A tyrosine surrounded by glutamates stands out on one helix of the target, an integrase from Halobacteria. Beside it, a second stretch of the protein offers arginines, a lysine and several hydrophobic side chains. The binder is an antibody Fv that spans both surfaces.

Target sequence: MGVYKTVEQVPDYARLSHYTASYSGRDVWSEYYNAELSDAAETVEYEAGLVEESWKGHMDECGRHHALAKPADVEAWFTKLVDRMQYKRAYNPYWVRLEEFYDYLVWHTDHPHTYHPARMAAGQGGVTNEIWCFKIRER

Starting design: VH: QVQLQQSGPGLVKPSGTLSLTCAVSGASLSNGLHASWVRQSPGRGLEWIGGIVSTGRTYYSPSLKSRVTMSVDQPKNQFSLHLTSVTAADTAVYYCARRYEFLTYWGQGTLVTVSS VL: DIQLTQSPSSLSVSVGDRVTITCRASQAIKYYLAWYQQKPGKAPKLLLYATDVRQSGVPSRFSGSGSGTDFTLTISSLQPEDFATYYCQHLGLRGFFGGGTKVEIK

Modelled complex:
């Protein structure tokens, strides 16, 4: 698996934009939740719900499925979040849950994901990079 | 700008059903929901009645759960409260509330009086 | 279920006093606690969320602290408009409130 730093480095056939039709109307967030979080404590259920609502709303505005984000969509989302909350709250639960969502997609053989849009966004600088640096400091 | 507008009757007969609706503007409920109802009896503290989330799961106060139901109408961007078998003890100001990204938005409040 | 125990239930104080209100959760809730101010005949007004984050427009004399089970709202120098009842609430699926603290003039 190659490490791509930008979407432009991803081979055209592997770009997530090619999978719109196969994801149309599919609630991929619920698939992730049921696979990874169905036994979670109520606190985690609450956190996942906060992130799900915000992320799906943002991706609807972008006109893309919530599982098929571009790195720029992730950067735009975190730019809006830090205007409304502290970086620590944008990190936990928003970054933490979104990162795990795309980790699930990249790891599962049922999904075509060969890159992680959130990590790719963090590698390109901006607000997402600042939040990702917060992750490193919080280890 | 998110706003919550409550509607429903302010007078309910004993043993009847209290029914309130909360309409949300400035945000869509179709991508998720964390909504709740809260009440406050005259001269008393705030009491959480229950909540509903986007999956349709409901959570109710133990003292009320036998008499309460909540529902969402996503096409109308509304959520509702039903409390059955009401008594004078249910006389209160009722508030709807919605949580979004740590913020809580409140409806204007509805005084519901249970009286013959 | 998480119960919130708020203390004291009332305070008699003077303008300029430092006011401290506590909220204790029956089990750990991380930082998921909000503080509200309520005046008679009005809906509750959010002061702080996630323990210590001030809502837009809330004066800096209001601050929050705590984590896990023990939380504090502090008013550093009470102003005349701060006489009100204050509530804590768990930010969770079950949003229980504390019993309230009435702050009144001495």
């Amino acid at each position: 698996m190659g490490v791509y730093k930008t979407v432009e480095q991803v081979p055209d056939y592997a770009r997530l934009s090619h999978y719109t039709a196969s994801y149309s109307g599919r609630d991929v967030w619920s698939e992730y939740y049921n696979a990874e979080l169905s036994d979670a404590a109520e606190t985690v259920e609450y956190e996942a719900g906060l992130v799900e609502e915000s992320w799906k709303g943002h991706m609807d505005e972008c006109g893309r499925h919530h599982a098929l984000a571009k790195p720029a969509d992730v950067e735009a989302w975190f730019t809006k979040l830090v205007d409304r909350m502290q970086y620590k709250r944008a990190y936990n639960p928003y970054w933490v849950r979104l990162e795990e969502f795309y980790d699930y997609l990249v790891w599962h053989t049922d999904h075509p994901h060969t890159y992680h849009p959130a990590r790719m966004a963090a590698g390109q600088g901006g607000v997402t990079n600042e939040i990702w640096c917060f992750k490193i400091r919080e280890r | 700008q998110v706003q919550l507008q409550q509607s429903g009757p302010g007078l309910v007969k004993p043993s009847g059903t209290l029914s309130l609706t909360c309409a949300v503007s400035g945000a869509s409920l179709s991508n998720g929901l964390h909504a709740s109802w809260v009440r406050q009896s005259p001269g008393r503290g705030l009491e959480w009645i229950g909540g509903i989330v986007s999956t349709g799961r409901t959570y109710y106060s133990p003292s009320l759960k036998s008499r309460v139901t909540m529902s969402v109408d996503q096409p109308k961007n509304q959520f509702s409260l039903h409390l059955t078998s009401v008594t004078a003890a249910d006389t209160a100001v009722y508030y709807c509330a919605r949580r979004y990204e740590f913020l809580t938005y409140w409806g204007q409040g509805t005084l519901v009086t249970v009286s013959s | 279920d998480i119960q919130l125990t708020q203390s004291p239930s009332s305070l008699s104080v003077s303008v300029g006093d430092r006011v401290t209100i506590t909220c204790r959760a029956s089990q750990a809730i991380k930082y998921y606690l909000a503080w509200y101010q309520q005046k008679p005949g009005k809906a509750p007004k959010l002061l702080l969320y996630a323990t210590d984050v001030r809502q837009s427009g809330v004066p800096s004399r209001f601050s929050g602290s705590g984590s896990g089970t023990d939380f504090t709202l502090t008013i550093s120098s009470l102003q005349p408009e701060d006489f009100a009842t204050y509530y804590c609430q768990h930010l969770g699926l079950r949003g229980f409130f504390g019993g309230g603290t009435k702050v009144e003039i001495k």

Every structure here is predicted, and every effect rests on a model's assessment of the interface, not on measurement. Numbering is sequential along each chain, with no antibody scheme applied. Binder residues carry the label VH or VL, and unlabelled residues belong to the target. Each variant is made from the incumbent, the best design so far.

Following the substitutions VH arginine 57 to serine and VH tyrosine 100 to asparagine, the complex shows greatly impaired predicted binding. The arginine forms a salt bridge with Glu45, and the tyrosine lies against Glu53 and Ser54. Their shorter replacements hardly reach the helix. Either loss could be responsible, and the starting design stays.

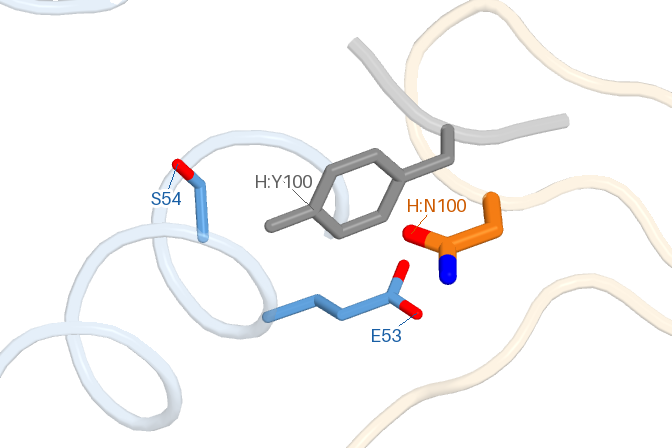
VH tyrosine 100 to asparagine, with the old side chain in gray, the new in orange, and target Glu53 and Ser54 in blue. These views use one predicted model apiece and draw its polar contacts as dashes; the text goes by what most predictions agree on, which may be fewer bonds.

Relative to the incumbent, changing VL lysine 30 to aspartate, VL leucine 91 to glycine and VL glycine 92 to leucine makes a far poorer predicted binder. Originally the lysine pairs with Glu47 and the leucine rests on Tyr46. The variant cannot be placed reliably, so charge repulsion and lost packing are only plausible explanations.

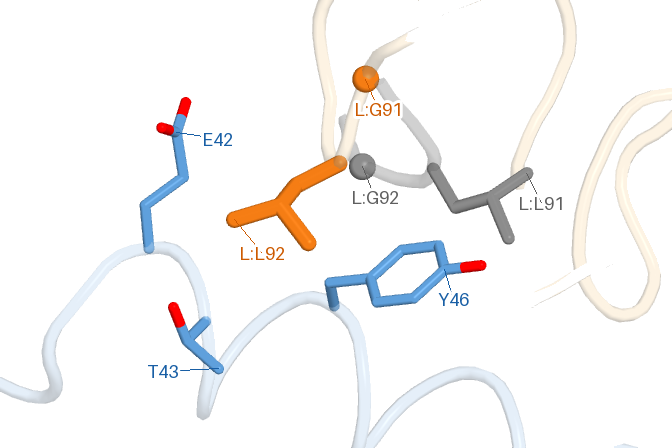
VL leucine 91 to glycine and glycine 92 to leucine, near target Glu42, Thr43 and Tyr46.

When introduced together, VH serine 30 to arginine and VH arginine 57 to lysine improve predicted binding. The serine has no stable partner, whereas the new arginine lies over Gly57 and forms a salt bridge with Asp60, which loses its hydrogen bond to VH Asn31. The lysine preserves the pairing with Glu45. The added charge pair is a likely contributor, though it is not tested alone. Both substitutions are carried forward.

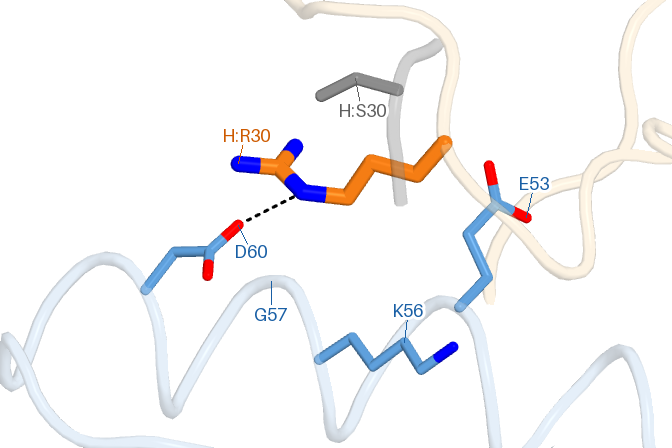
VH serine 30 to arginine, with target Lys56, Gly57 and Asp60.

From what the model says, VL valine 53 to asparagine likely enhances binding. Valine simply rests against Gln86, in a target loop. Asparagine keeps that contact and hydrogen-bonds to the loop's backbone, suggesting that a small polar group suits this spot. Nearby, Arg84 gains a backbone hydrogen bond with VH Glu101 and packing from VH Leu103. This variant becomes the incumbent.

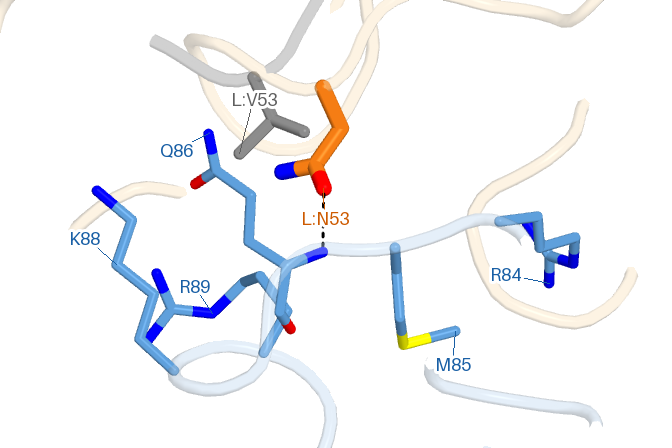
VL valine 53 to asparagine, with target Arg84, Met85 and Gln86.

Per the model, combining VH asparagine 31 to serine, VH leucine 33 to phenylalanine and VH arginine 99 to glutamate probably lowers affinity sharply. Contacts at VH 31 and 33 change little. At VH 99, a salt bridge to Glu53 and packing on Leu50 give way to a hydrogen bond with Tyr46. Farther off, VL Asp52 loses its salt bridge to Lys88. The damage cannot be assigned to one substitution, and none is kept.

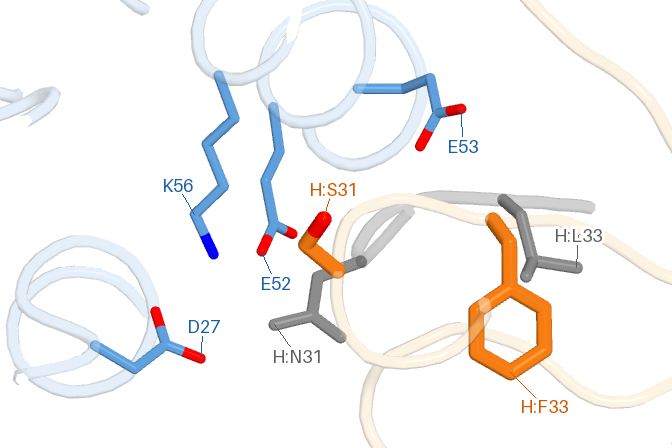
VH asparagine 31 to serine and leucine 33 to phenylalanine, near target Asp27, Glu53 and Lys56.

Following VH leucine 33 to histidine, VL tyrosine 31 to leucine and VL tyrosine 32 to tryptophan, modelled binding is impaired. VH 33 remains peripheral. VL Leu31 still touches Arg89 but has no hydroxyl to bond with it or with Asn92. VL Trp32 keeps the hydrogen bond to Glu47, yet leaves Thr43 and Tyr46 for Pro93, so the larger ring may fit the helix less well.

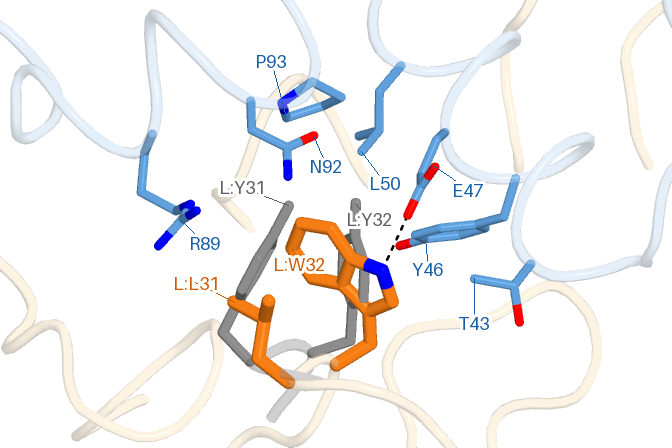
VL tyrosine 31 to leucine and tyrosine 32 to tryptophan, with target Tyr46, Glu47, Arg89 and Pro93.

Relative to the incumbent, VH leucine 33 to phenylalanine alone gives a roughly equivalent predicted binder. Both side chains merely graze Glu53, so the ring apparently has little to work with. The incumbent stands.

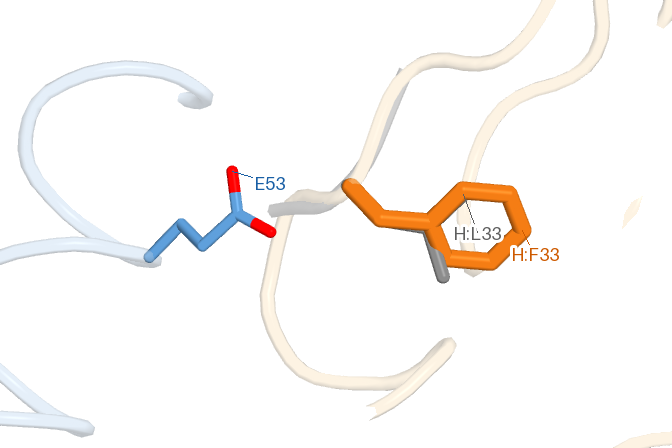
VH leucine 33 to phenylalanine, beside target Glu53.

When introduced into this binder, VL tyrosine 31 to glutamate has essentially no effect on predicted binding. The tyrosine's packing on Arg89 and hydrogen bonds to Arg89 and Asn92 are exchanged for salt bridges with Lys88 and Arg89. This basic patch seems to accept a polar ring or a carboxylate about equally. The tyrosine is retained.

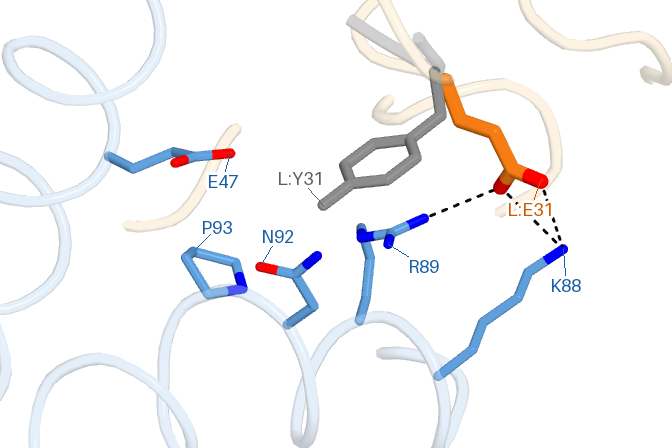
VL tyrosine 31 to glutamate, with target Lys88, Arg89 and Asn92.

From what the model says, VH glycine 32 to arginine with VH glutamate 101 to glutamine likely diminishes binding. The glycine's backbone hydrogen bond to Glu52 is replaced by arginine packing on Gly49. Glutamine finds hydrogen bonds to Glu53, Arg84 and Tyr94 but cannot reproduce the glutamate's salt bridge to Arg84. Its neighbour VH Phe102 also loses contact with Met85, Arg89 and Pro93. The new hydrogen bonds apparently do not repay these losses.

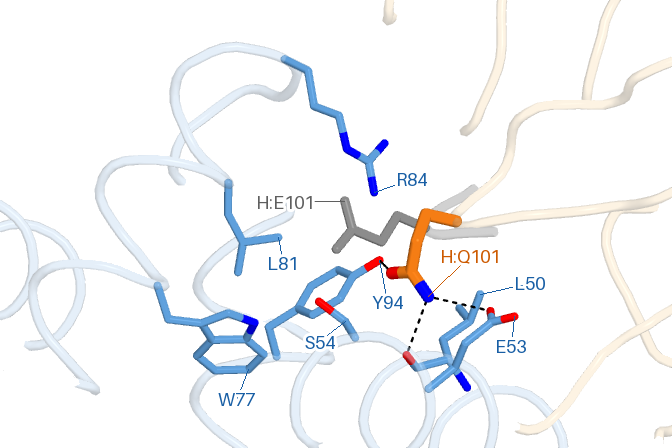
VH glutamate 101 to glutamine, with target Glu53, Ser54, Arg84 and Tyr94.

Per the model, VL tyrosine 32 to aspartate with VL leucine 93 to arginine probably lowers affinity greatly. Both original residues lie against Tyr46 and its acidic neighbours. No dependable arrangement emerges for the variant, but it plausibly strips away this packing and sets a carboxylate against Glu47.

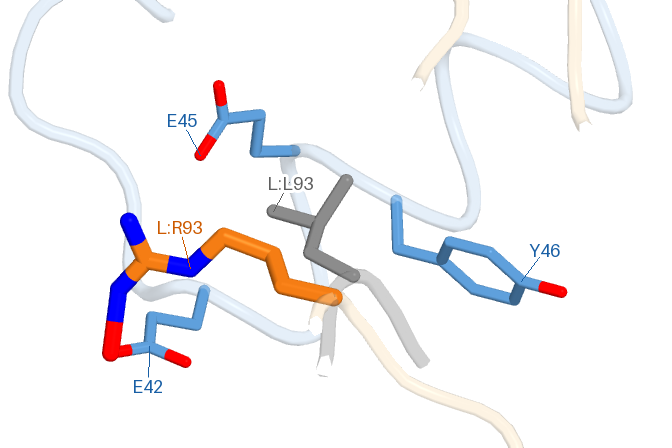
VL leucine 93 to arginine, near target Glu42, Glu45 and Tyr46.

Following VH leucine 33 to phenylalanine, VH arginine 99 to glutamate and VH leucine 103 to valine, the complex shows improved predicted binding. The phenylalanine stays peripheral, the glutamate again gives up the Glu53 salt bridge and bonds to Tyr46, and the valine draws back from Arg84. These contacts do not explain the gain. The earlier variant with VH Ser31 in place of the VH Val103 substitution fares far worse, so the effects appear to depend on their combination. All three substitutions join the incumbent.

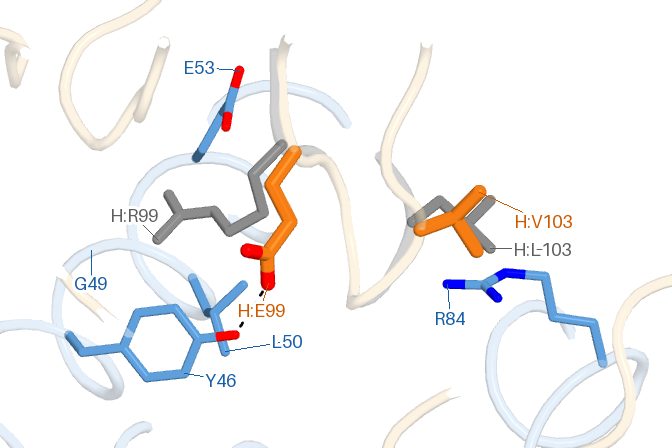
VH arginine 99 to glutamate and leucine 103 to valine, with target Tyr46, Glu53 and Arg84.

Relative to this incumbent, VH lysine 57 to threonine, VH tyrosine 100 to tryptophan and VL tyrosine 31 to isoleucine make a poorer predicted binder. Threonine forfeits the salt bridge to Glu45, tryptophan covers Glu53 but no longer Ser54, and isoleucine touches Arg89 without the tyrosine's hydrogen bonds. Removing the charge at VH 57 again accompanies a decline, though again alongside other changes.

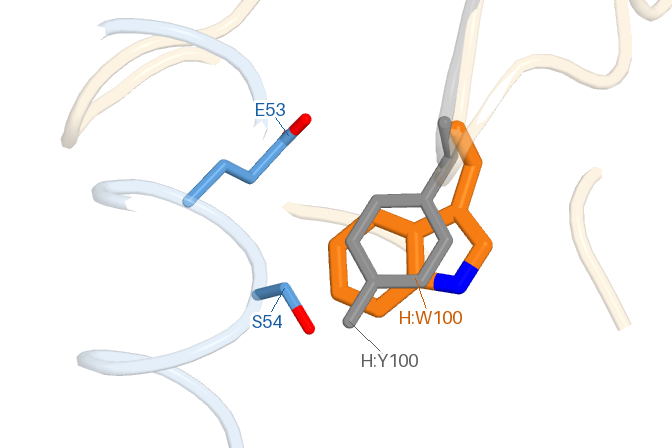
VH tyrosine 100 to tryptophan, beside target Glu53 and Ser54.

When introduced alone, VL asparagine 53 to arginine impairs computed binding. The longer side chain abandons Gln86 to bond with the backbone of Arg84 and lie on Met85, while VH Phe102 loses contact with Arg89. Its length, or its positive charge beside a basic patch, may be the liability.

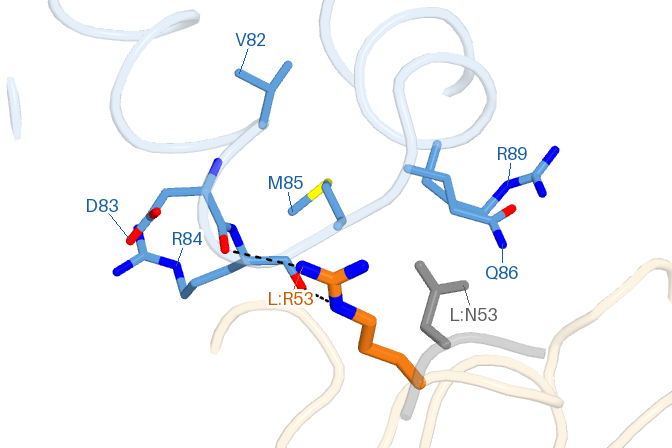
VL asparagine 53 to arginine, with target Arg84, Met85, Gln86 and Arg89.

From what the model says, VL glycine 92 to aspartate likely diminishes binding. Glycine only brushes Tyr46, and aspartate adds no more than glancing contact with Glu42 and Thr43, while VL Tyr32 slips off Thr43. An unpaired carboxylate near the acidic helix may be unfavourable, or the loop may need glycine's flexibility.

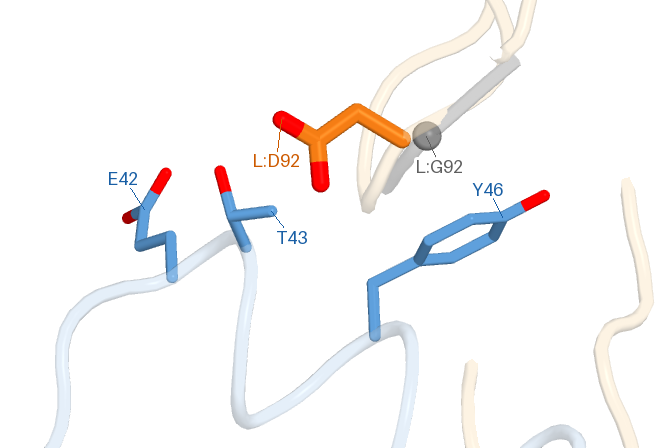
VL glycine 92 to aspartate, near target Glu42, Thr43 and Tyr46.

Per the model, VH tyrosine 59 to phenylalanine with VH tyrosine 100 to phenylalanine probably leaves affinity about the same. VH 59 loses its hydrogen bond to Glu45, while the ring at VH 100 still covers Glu53 and Ser54. Neither hydroxyl seems essential, and the incumbent stays.

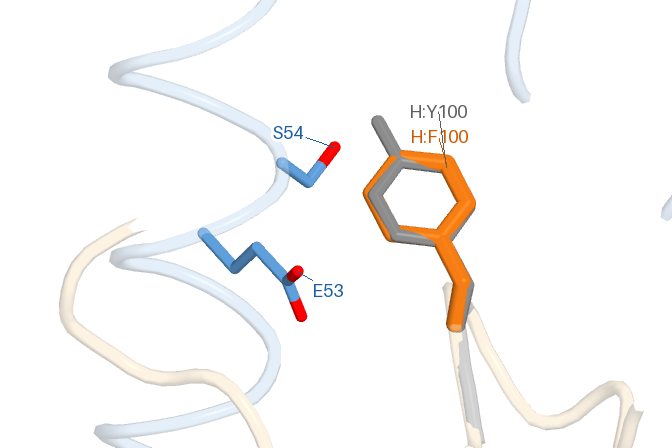
VH tyrosine 100 to phenylalanine, beside target Glu53 and Ser54.

Following VH asparagine 31 to serine, VH tyrosine 100 to phenylalanine and VH phenylalanine 102 to leucine, predicted binding is essentially unchanged. Serine exchanges a hydrogen bond to Asp27 for a backbone bond with Glu53 and contact with Lys56, and VH 100 packs as before. Leucine holds Leu50 and Arg89 but releases Met85, Pro93 and Tyr94. A smaller hydrophobic residue may suffice here, unless the other substitutions compensate. The variant is not adopted.

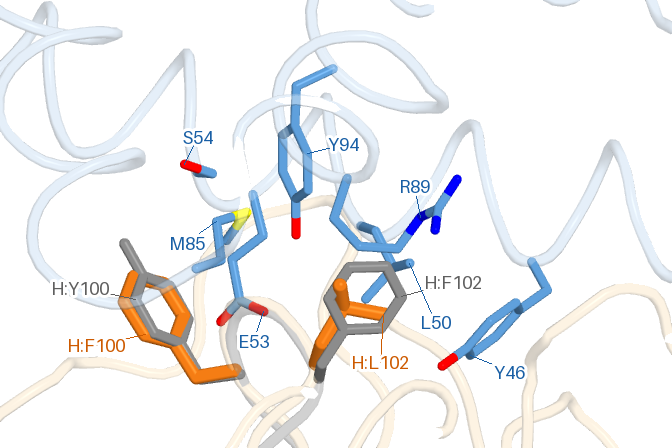
VH phenylalanine 102 to leucine and tyrosine 100 to phenylalanine, with target Leu50, Glu53, Arg89 and Tyr94.

The best design overall thus carries VH Arg30, VH Phe33, VH Lys57, VH Glu99, VH Val103 and VL Asn53. It is predicted to bind far better than the starting design, and its interface is modelled with confidence.

Final design: VH: QVQLQQSGPGLVKPSGTLSLTCAVSGASLRNGFHASWVRQSPGRGLEWIGGIVSTGKTYYSPSLKSRVTMSVDQPKNQFSLHLTSVTAADTAVYYCAREYEFVTYWGQGTLVTVSS VL: DIQLTQSPSSLSVSVGDRVTITCRASQAIKYYLAWYQQKPGKAPKLLLYATDNRQSGVPSRFSGSGSGTDFTLTISSLQPEDFATYYCQHLGLRGFFGGGTKVEIK

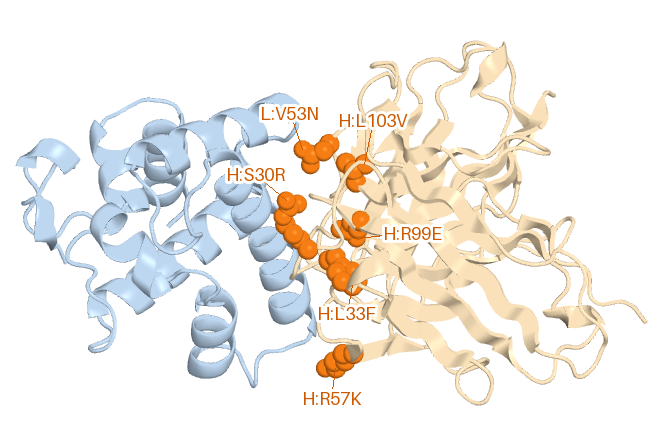
The final complex, with the target in pale blue, the binder in pale orange and side chains that differ from the start as orange spheres.

Along the acidic helix, the predictions favor positive charges: VL Arg94 at Glu42, VH Lys57 at Glu45, VL Lys30 at Glu47, VH Arg98 at Glu53 and VH Arg30 at Asp60, although none is tested in isolation. Between these pairs they favor close packing, with VL Tyr32 and VL Leu93 around Tyr46, tyrosine or phenylalanine at VH 100, and a hydrophobic residue at VH 102 against Leu50.

On the basic side, they favor acidic or polar partners: VH Glu101 at Arg84, VL Asp52 at Lys88, tyrosine or glutamate at VL 31, and a short amide at VL 53 for the Gln86 backbone. They disfavor arginine at VL 53, aspartate at VL 92, and combinations that uncover Tyr46 or remove the charge at VH 57 or VH 101.